Side-chain replacements in an antibody Fv modelled against a LysR family regulator

The target is a LysR family transcriptional regulator from Alphaproteobacteria.

Target sequence: MLQHRQLEAFNAVMISGSTVRAAELMGVTQPAVSRLIAELEAAVRFGLFDRVRGRLVPTPEGKLFHREVEASFVGLDRLQNAAASIRDYGTGSIRIASLAAAGTVIVP

Starting Fv, with heavy chain (HC) and light chain (LC) each numbered sequentially: VH: EVQLVQSGAEVKKPGSSVKVSCKASGYTYTYQGVNWVRQAPGQGLEWMGEIIPHDGETFYAQKFQGRVTITADKSTSTAYMELSSLRSEDTAVYYCAREDPYITIVAALAYWGQGTTVTVSS VL: DIQMTQSPSSLSASVGDRVTITCRISENIDTLVAWYQQKPGKAPKLLIYATSILADGVPSRFSGSGSGTDFTLTISSLQPEDFATYYCQHYYNNRMTFGQGTKLEIK

This is the structural model for those sequences.
Amino acid sequence: MLQHRQLEAFNAVMISGSTVRAAELMGVTQPAVSRLIAELEAAVRFGLFDRVRGRLVPTPEGKLFHREVEASFVGLDRLQNAAASIRDYGTGSIRIASLAAAGTVIVP
Amino acid sequence: EVQLVQSGAEVKKPGSSVKVSCKASGYTYTYQGVNWVRQAPGQGLEWMGEIIPHDGETFYAQKFQGRVTITADKSTSTAYMELSSLRSEDTAVYYCAREDPYITIVAALAYWGQGTTVTVSS
Amino acid sequence: DIQMTQSPSSLSASVGDRVTITCRISENIDTLVAWYQQKPGKAPKLLIYATSILADGVPSRFSGSGSGTDFTLTISSLQPEDFATYYCQHYYNNRMTFGQGTKLEIK
Repeated sequence: MLQHRQLEAFNAVMISGSTVRAAELMGVTQPAVSRLIAELEAAVRFGLFDRVRGRLVPTPEGKLFHREVEASFVGLDRLQNAAASIRDYGTGSIRIASLAAAGTVIVP
Repeated sequence: EVQLVQSGAEVKKPGSSVKVSCKASGYTYTYQGVNWVRQAPGQGLEWMGEIIPHDGETFYAQKFQGRVTITADKSTSTAYMELSSLRSEDTAVYYCAREDPYITIVAALAYWGQGTTVTVSS
Repeated sequence: DIQMTQSPSSLSASVGDRVTITCRISENIDTLVAWYQQKPGKAPKLLIYATSILADGVPSRFSGSGSGTDFTLTISSLQPEDFATYYCQHYYNNRMTFGQGTKLEIK
């Protein structure tokens, strides 16, 4: 079962290139990042990184999965924006419309 | 099914060398390390070193630095550990062990060979 | 050198008992630990990795916890097949280190 914190940790490592820097980005400890990613690997049943000369390098599966993770975060942003719009619409917004003498002026 | 099959038992004299092989079947991944761990009679586990078959990078425990050589042949899925200048205290069971390709962010040894007994006696 | 010390070094317990084995790392190196079970004459078997994640096929009576320098393996209800020696392990600076082991004897 995928959890949001696991996806956050994975995204942070993909962006920053290291578990130490990802921990800084997330405001948690480096072991917490590593554990979240290990839990994600257990959940998805494929490896996310390889070691190459002491560096964490994304696997092909990791790169493909990260594209889906990025898309899911865009979807969450869209959902947040939709909620804000629904709230504003429900509280009432006054449309101001005015007409100039020779034409139409739209006041947003 | 993953299996690690090691070469047979060896009896060696002090001052000689031993080379133990570890052949993987059902495992074609080259980025996960092959580790060598030994266990003297009645004693605990002692890590000796690791090789990453993909690029041949090796890491050795300080205790064995200069005496151990770990190599890998990707074409045969076989790793080797050679320990030189043998002493009686090198009498132990020698294991090869590998990481799981699905457990990549932490180092954990998911697959183990059956062990190779090396006896060093005069 | 970073030391990894298990306690107790041995213990005896009865079937059904709750057993806890501890592993202490001599300084906080921001690591996670693995736990292994080894029965006499057999290779070690991975039980737990990343401190708390059960390896495939490991019974749920095994659990792991801890952080920093102190880590534990717990067997919630001891079974006869749990007679074994248990090892903790960490990985730091391209080196793997095992604890000295805890021998669990079943009465």

All structures, and all gains, losses and neutral effects described here, are computed rather than measured.

Mutant 1 combines D to Q at HC position 55, Y to L at HC position 102 and I to M at LC position 53. The prediction is a large regression from the parent sequence, with no reliable binding mode. In the parent, HC Y102 lies against target R45 and F46, LC I53 covers target A38 and E39, and HC D55 grazes target R53. Losing the aromatic ring may matter, but its effect is not isolated.

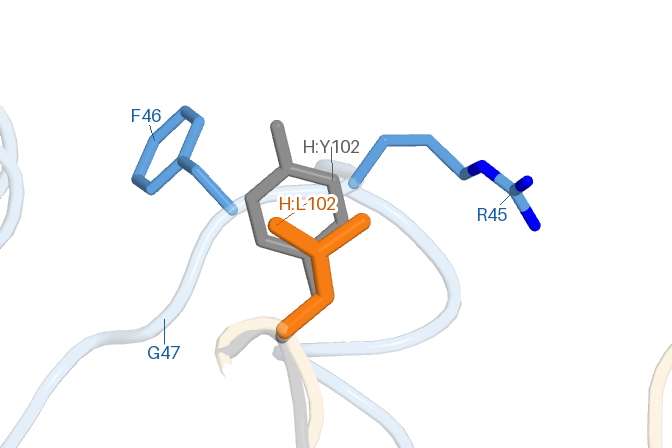
Y to L at HC position 102 beside target R45, F46 and G47, with the old side chain gray, the new one orange and target residues blue. In every panel, a dashed line is a polar contact in that particular model; only those that persist from model to model count as bonds in the text.

Mutant 2, with Y to Q at HC position 31, D to N at LC position 30 and I to L at LC position 53, is predicted to be a much looser binder than the parent. Both LC positions keep their partners. HC Q31 still meets target D50 but not V52, which the tyrosine also covered. The salt bridge from HC E50 to target R51 disappears too, suggesting a wider disturbance.

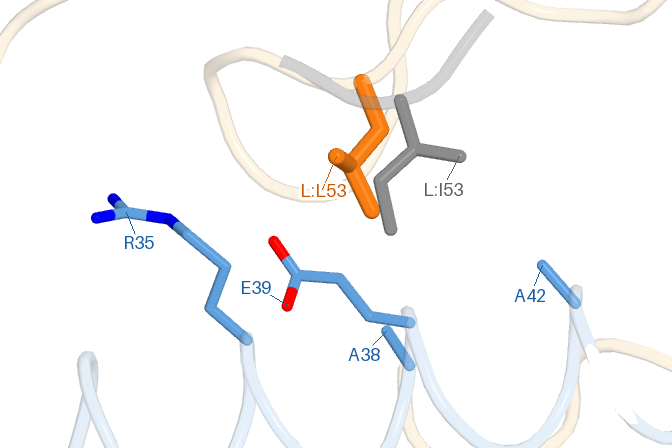
I to L at LC position 53, with target R35, A38, E39 and A42.

Mutant 3 carries E to D at HC position 57, E to T at position 99 and A to P at position 107 of the same chain. Together these appear to improve predicted binding. HC T99 gives up a salt bridge to target R51, but LC N94 gains a hydrogen bond to that arginine and HC P107 brushes it. HC D57 remains peripheral, while HC D55 now bonds to the backbone of target R53. Proline may also stiffen CDR-H3. All three replacements enter the parent sequence.

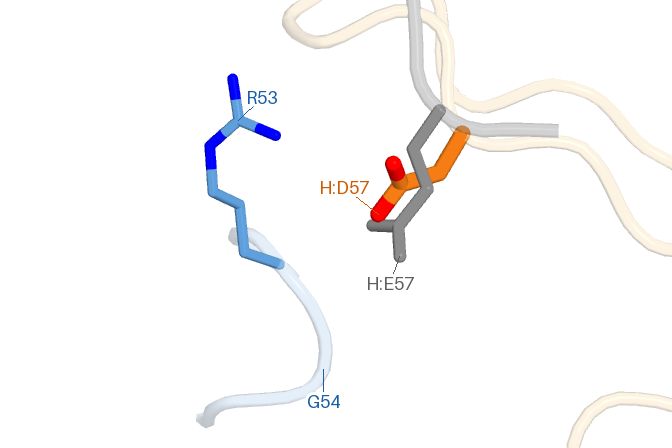
E to D at HC position 57, with target R53 and G54.

In mutant 4, adding Y to H at HC position 31, I to K at HC position 103 and L to D at LC position 32 should make binding much weaker. LC D32 forms a salt bridge to target R35 but abandons the leucine's packing across target P31, S34 and R35. HC H31 misses target V52, HC K103 only skims target E41, and LC D56 loses its salt bridge to target R45. The new charge pair seems poor compensation.

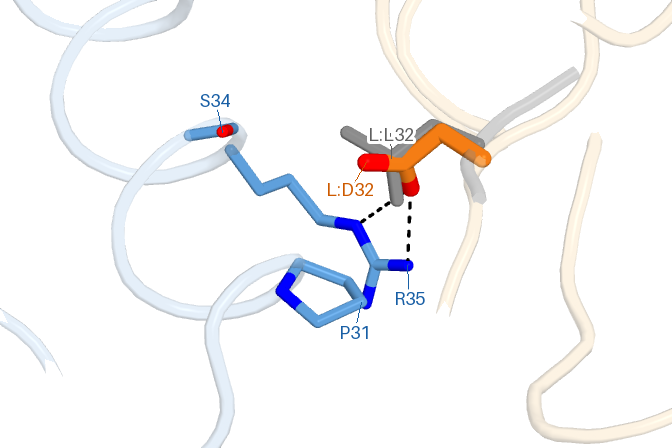
L to D at LC position 32, with target P31, S34 and R35.

Mutant 5, T to A at LC position 51, is predicted to engage the target about as strongly as the parent. The threonine has no persistent contact, and the alanine only grazes target R35. A new hydrogen bond from the LC G66 backbone to that arginine brings no evident benefit. The threonine stays.

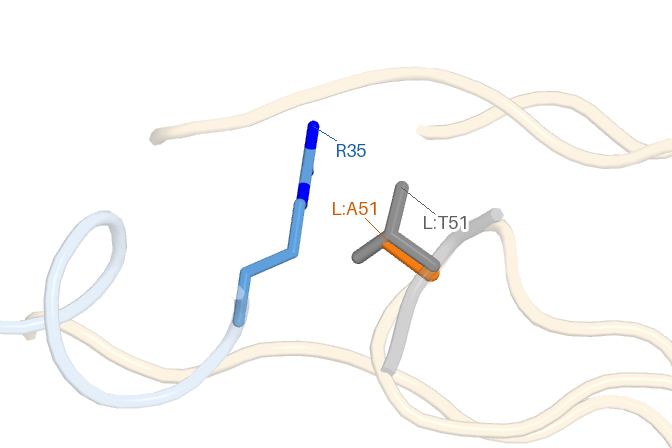
T to A at LC position 51, with target R35.

Mutant 6 introduces I to Y at HC position 52, A to T at LC position 50 and S to V at LC position 52. The combination hurts predicted binding. Glancing contacts become closer packing: HC Y52 on target R51, LC T50 on target R35 and A38, and LC V52 on target R35. However, target R51 loses its bonds to HC E50, LC Y91 and LC N94, gaining only one to the HC I105 backbone. The added bulk may displace these polar partners.

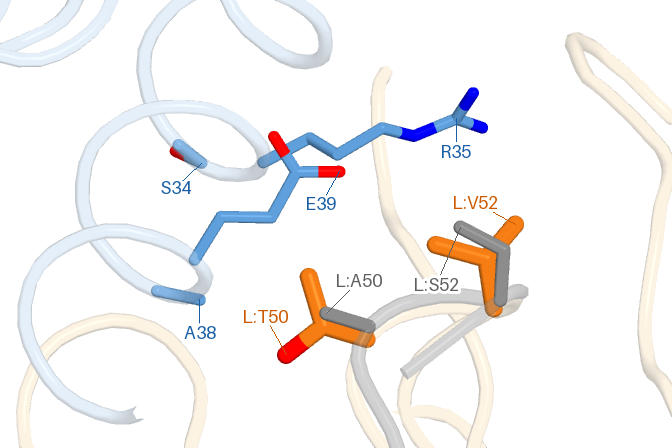
A to T at LC position 50 and S to V at LC position 52, with target S34, R35, A38 and E39.

Mutant 7 combines Y to E at HC position 102, T to Y at HC position 104 and D to S at LC position 30. The prediction is a large regression, without a dependable complex. In the parent, HC Y102 bonds to target R45, and HC T104 fits among target E41, G47 and F49, bonding to E41 through both backbone and side chain. Tyrosine may be too large for that space, and glutamate cannot reproduce a ring's packing. LC position 30 originally rests on target P31.

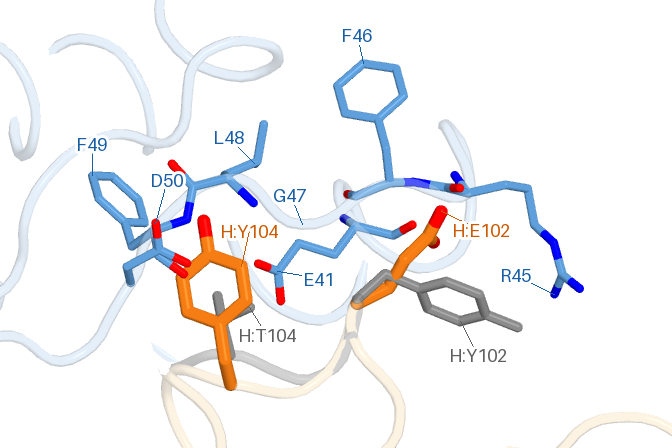
Y to E at HC position 102 and T to Y at HC position 104, overlaid on the parent pose, with target E41 and R45 through D50.

Mutant 8, with D to N at HC position 57, I to L at HC position 105 and L to F at LC position 32, is expected to be a much looser binder. No convincing binding mode emerges. HC D57 is marginal, but HC I105 sits among target T19, S34, I37, F49 and L56, and LC L32 lies on the helical face at target P31 to R35. Both hydrophobic replacements preserve polarity, so shape may be the difficulty.

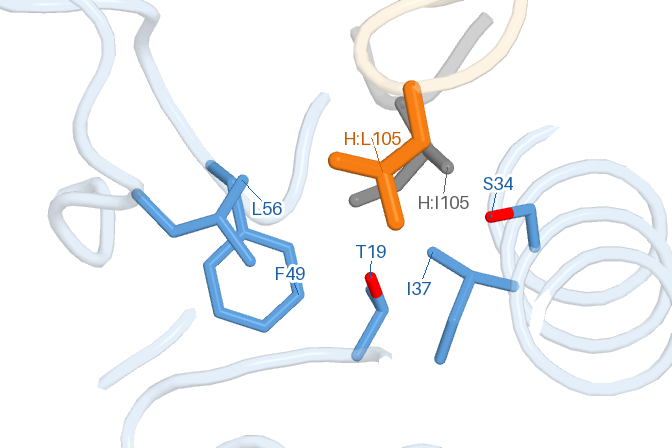
I to L at HC position 105, with target T19, S34, I37, F49 and L56.

Mutant 9 carries I to M at HC position 52, L to M at LC position 32 and I to L at LC position 53. These appear to impair predicted binding. HC M52 packs more closely on target R51, which loses its bond to LC N94. LC M32 lets go of target P31, and HC I105 of target F49, while LC L53 keeps its partners. These small losses may add up.

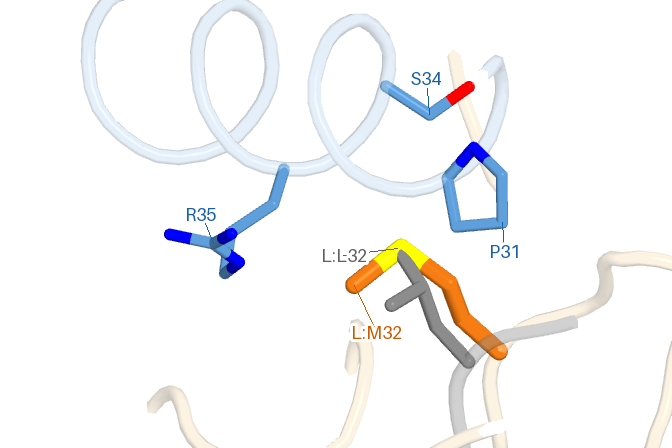
L to M at LC position 32, with target P31, S34 and R35.

In mutant 10, adding I to T at HC position 52 should make binding essentially no different. The isoleucine's faint contact with target R51 vanishes. That arginine trades its HC E50 salt bridge for a bond to the HC I105 backbone and packing on LC Y91, suggesting that its partners are partly interchangeable. The parent is retained.

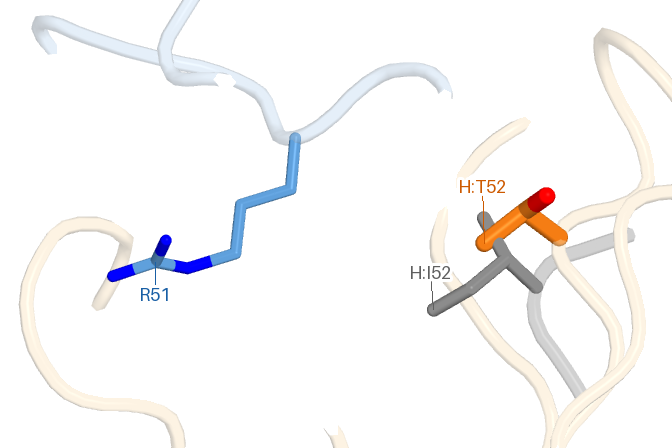
I to T at HC position 52, with target R51.

Mutant 11, D to S at HC position 100, is predicted to engage the target more strongly than the parent. Neither residue makes a lasting target contact, so the contacts do not explain the gain. Removing a charge may favor the bound shape of CDR-H3. The serine is carried forward.

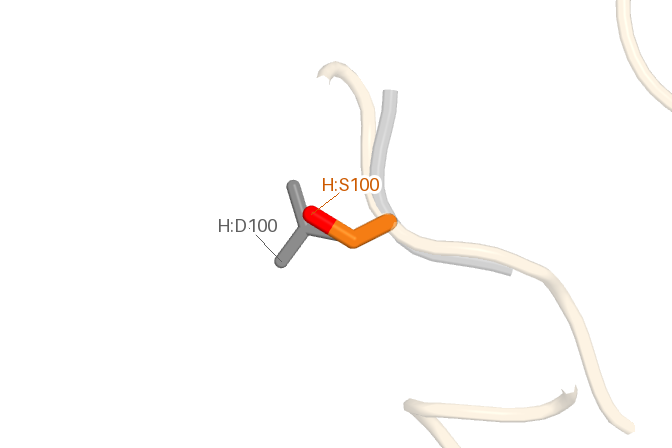
D to S at HC position 100, with no target residue near enough to draw.

Mutant 12 introduces A to I at HC position 108, D to W at LC position 30 and A to N at LC position 55. The combination helps predicted binding. LC W30 spans target T29 and P31, whereas aspartate reached only P31, and a broad ring plausibly suits the nonpolar proline. The other two residues make no regular contact but could act indirectly. HC I103 now packs on target E41 and A42, and HC D57 takes over the bond to the target R53 backbone, although HC I105 leaves target T19 and L56. All three replacements join the parent sequence.

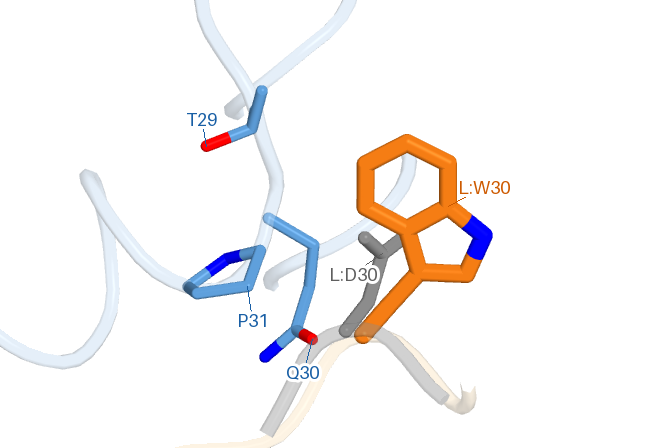
D to W at LC position 30, with target T29, Q30 and P31.

Mutant 13 combines D to W at HC position 57, Y to V at HC position 102 and I to K at LC position 53. The prediction is a large regression, with no settled binding mode. The replacements remove the aspartate that bonds to target R53, the tyrosine on target R45 and F46, and the isoleucine over target A38 and E39. Any could contribute.

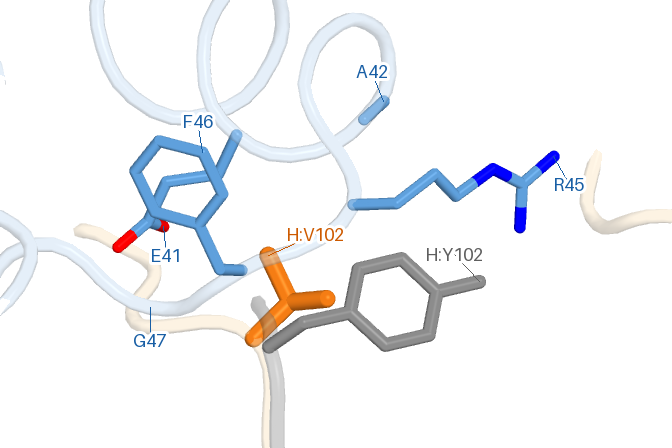
Y to V at HC position 102, overlaid on the parent pose, with target E41, A42, R45, F46 and G47.

Mutant 14, with Y to F at HC position 31, I to K at HC position 105 and T to F at LC position 31, is predicted to be a far looser binder. The complex cannot be modelled reliably. Lysine would put a charge where HC I105 meets the largely nonpolar patch of target S34, I37, A38 and F49, a plausible cause. HC position 31 also loses its hydroxyl near target D50, and LC position 31 gains bulk near target P31.

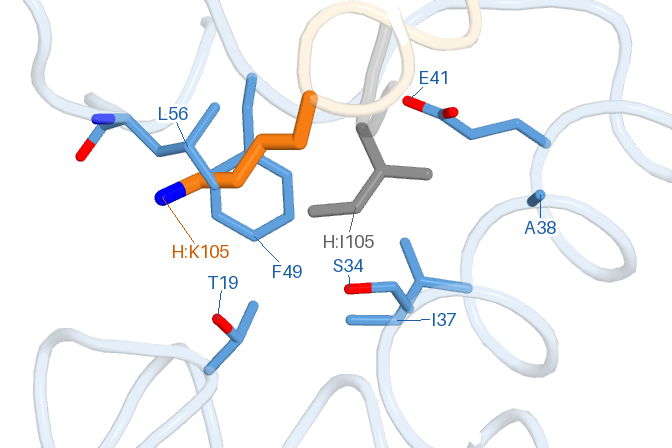
I to K at HC position 105, overlaid on the parent pose, with target T19, S34, I37, A38, E41, F49 and L56.

Mutant 15 carries L to M at LC position 32, I to P at position 53 and N to P at position 94 of the same chain. These appear to impair predicted binding. LC M32 keeps the leucine's partners, LC P53 shifts from target A38 toward R35, and LC P94 loses a faint contact with target G54. HC T104 also loses its bond to the target L48 backbone. The prolines may distort their loops.

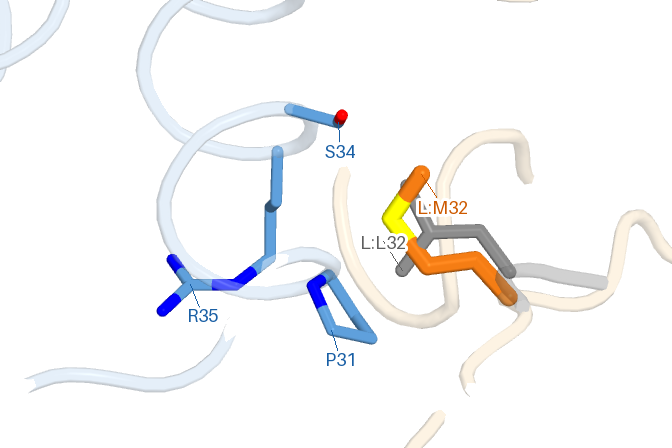
L to M at LC position 32, shown against target P31, S34 and R35.

The best design overall is mutant 12, which accumulates the replacements of mutants 3, 11 and 12. It has a confidently modelled interface and is predicted to bind far better than the starting Fv.

Its sequence is: VH: EVQLVQSGAEVKKPGSSVKVSCKASGYTYTYQGVNWVRQAPGQGLEWMGEIIPHDGDTFYAQKFQGRVTITADKSTSTAYMELSSLRSEDTAVYYCARTSPYITIVPILAYWGQGTTVTVSS VL: DIQMTQSPSSLSASVGDRVTITCRISENIWTLVAWYQQKPGKAPKLLIYATSILNDGVPSRFSGSGSGTDFTLTISSLQPEDFATYYCQHYYNNRMTFGQGTKLEIK

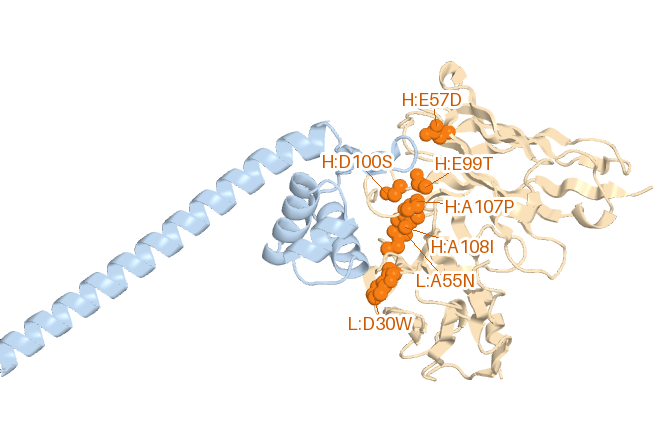
The whole final complex, with the target pale blue, the binder pale orange and side chains that differ from the start as orange spheres.

Against this target, the predictions favor an interface centered on CDR-H3. It uses an aromatic residue at HC 102 for target R45 and F46, a small hydrogen-bonding threonine at HC 104 for target E41 and the L48 and F49 backbone, and isoleucine at HC 105 for the patch around target I37 and F49. Around this core, they favor HC Y31 on target D50 and V52, and nonpolar LC W30, L32 and I53 along the helical surface from target P31 to E39. Polar partners serve the target arginines: HC E50 and LC Y91 for R51, and LC D56 for R45. Serine is preferred to aspartate at HC 100, despite lying outside the contacts.

The predictions disfavor charge at the hydrophobic positions, loss of the HC 102 ring, added bulk at HC 104 or around target R35 and R51, and even conservative replacements of HC I105, LC L32 or LC I53. These cautions come from combined replacements, so the contribution of each position remains an inference.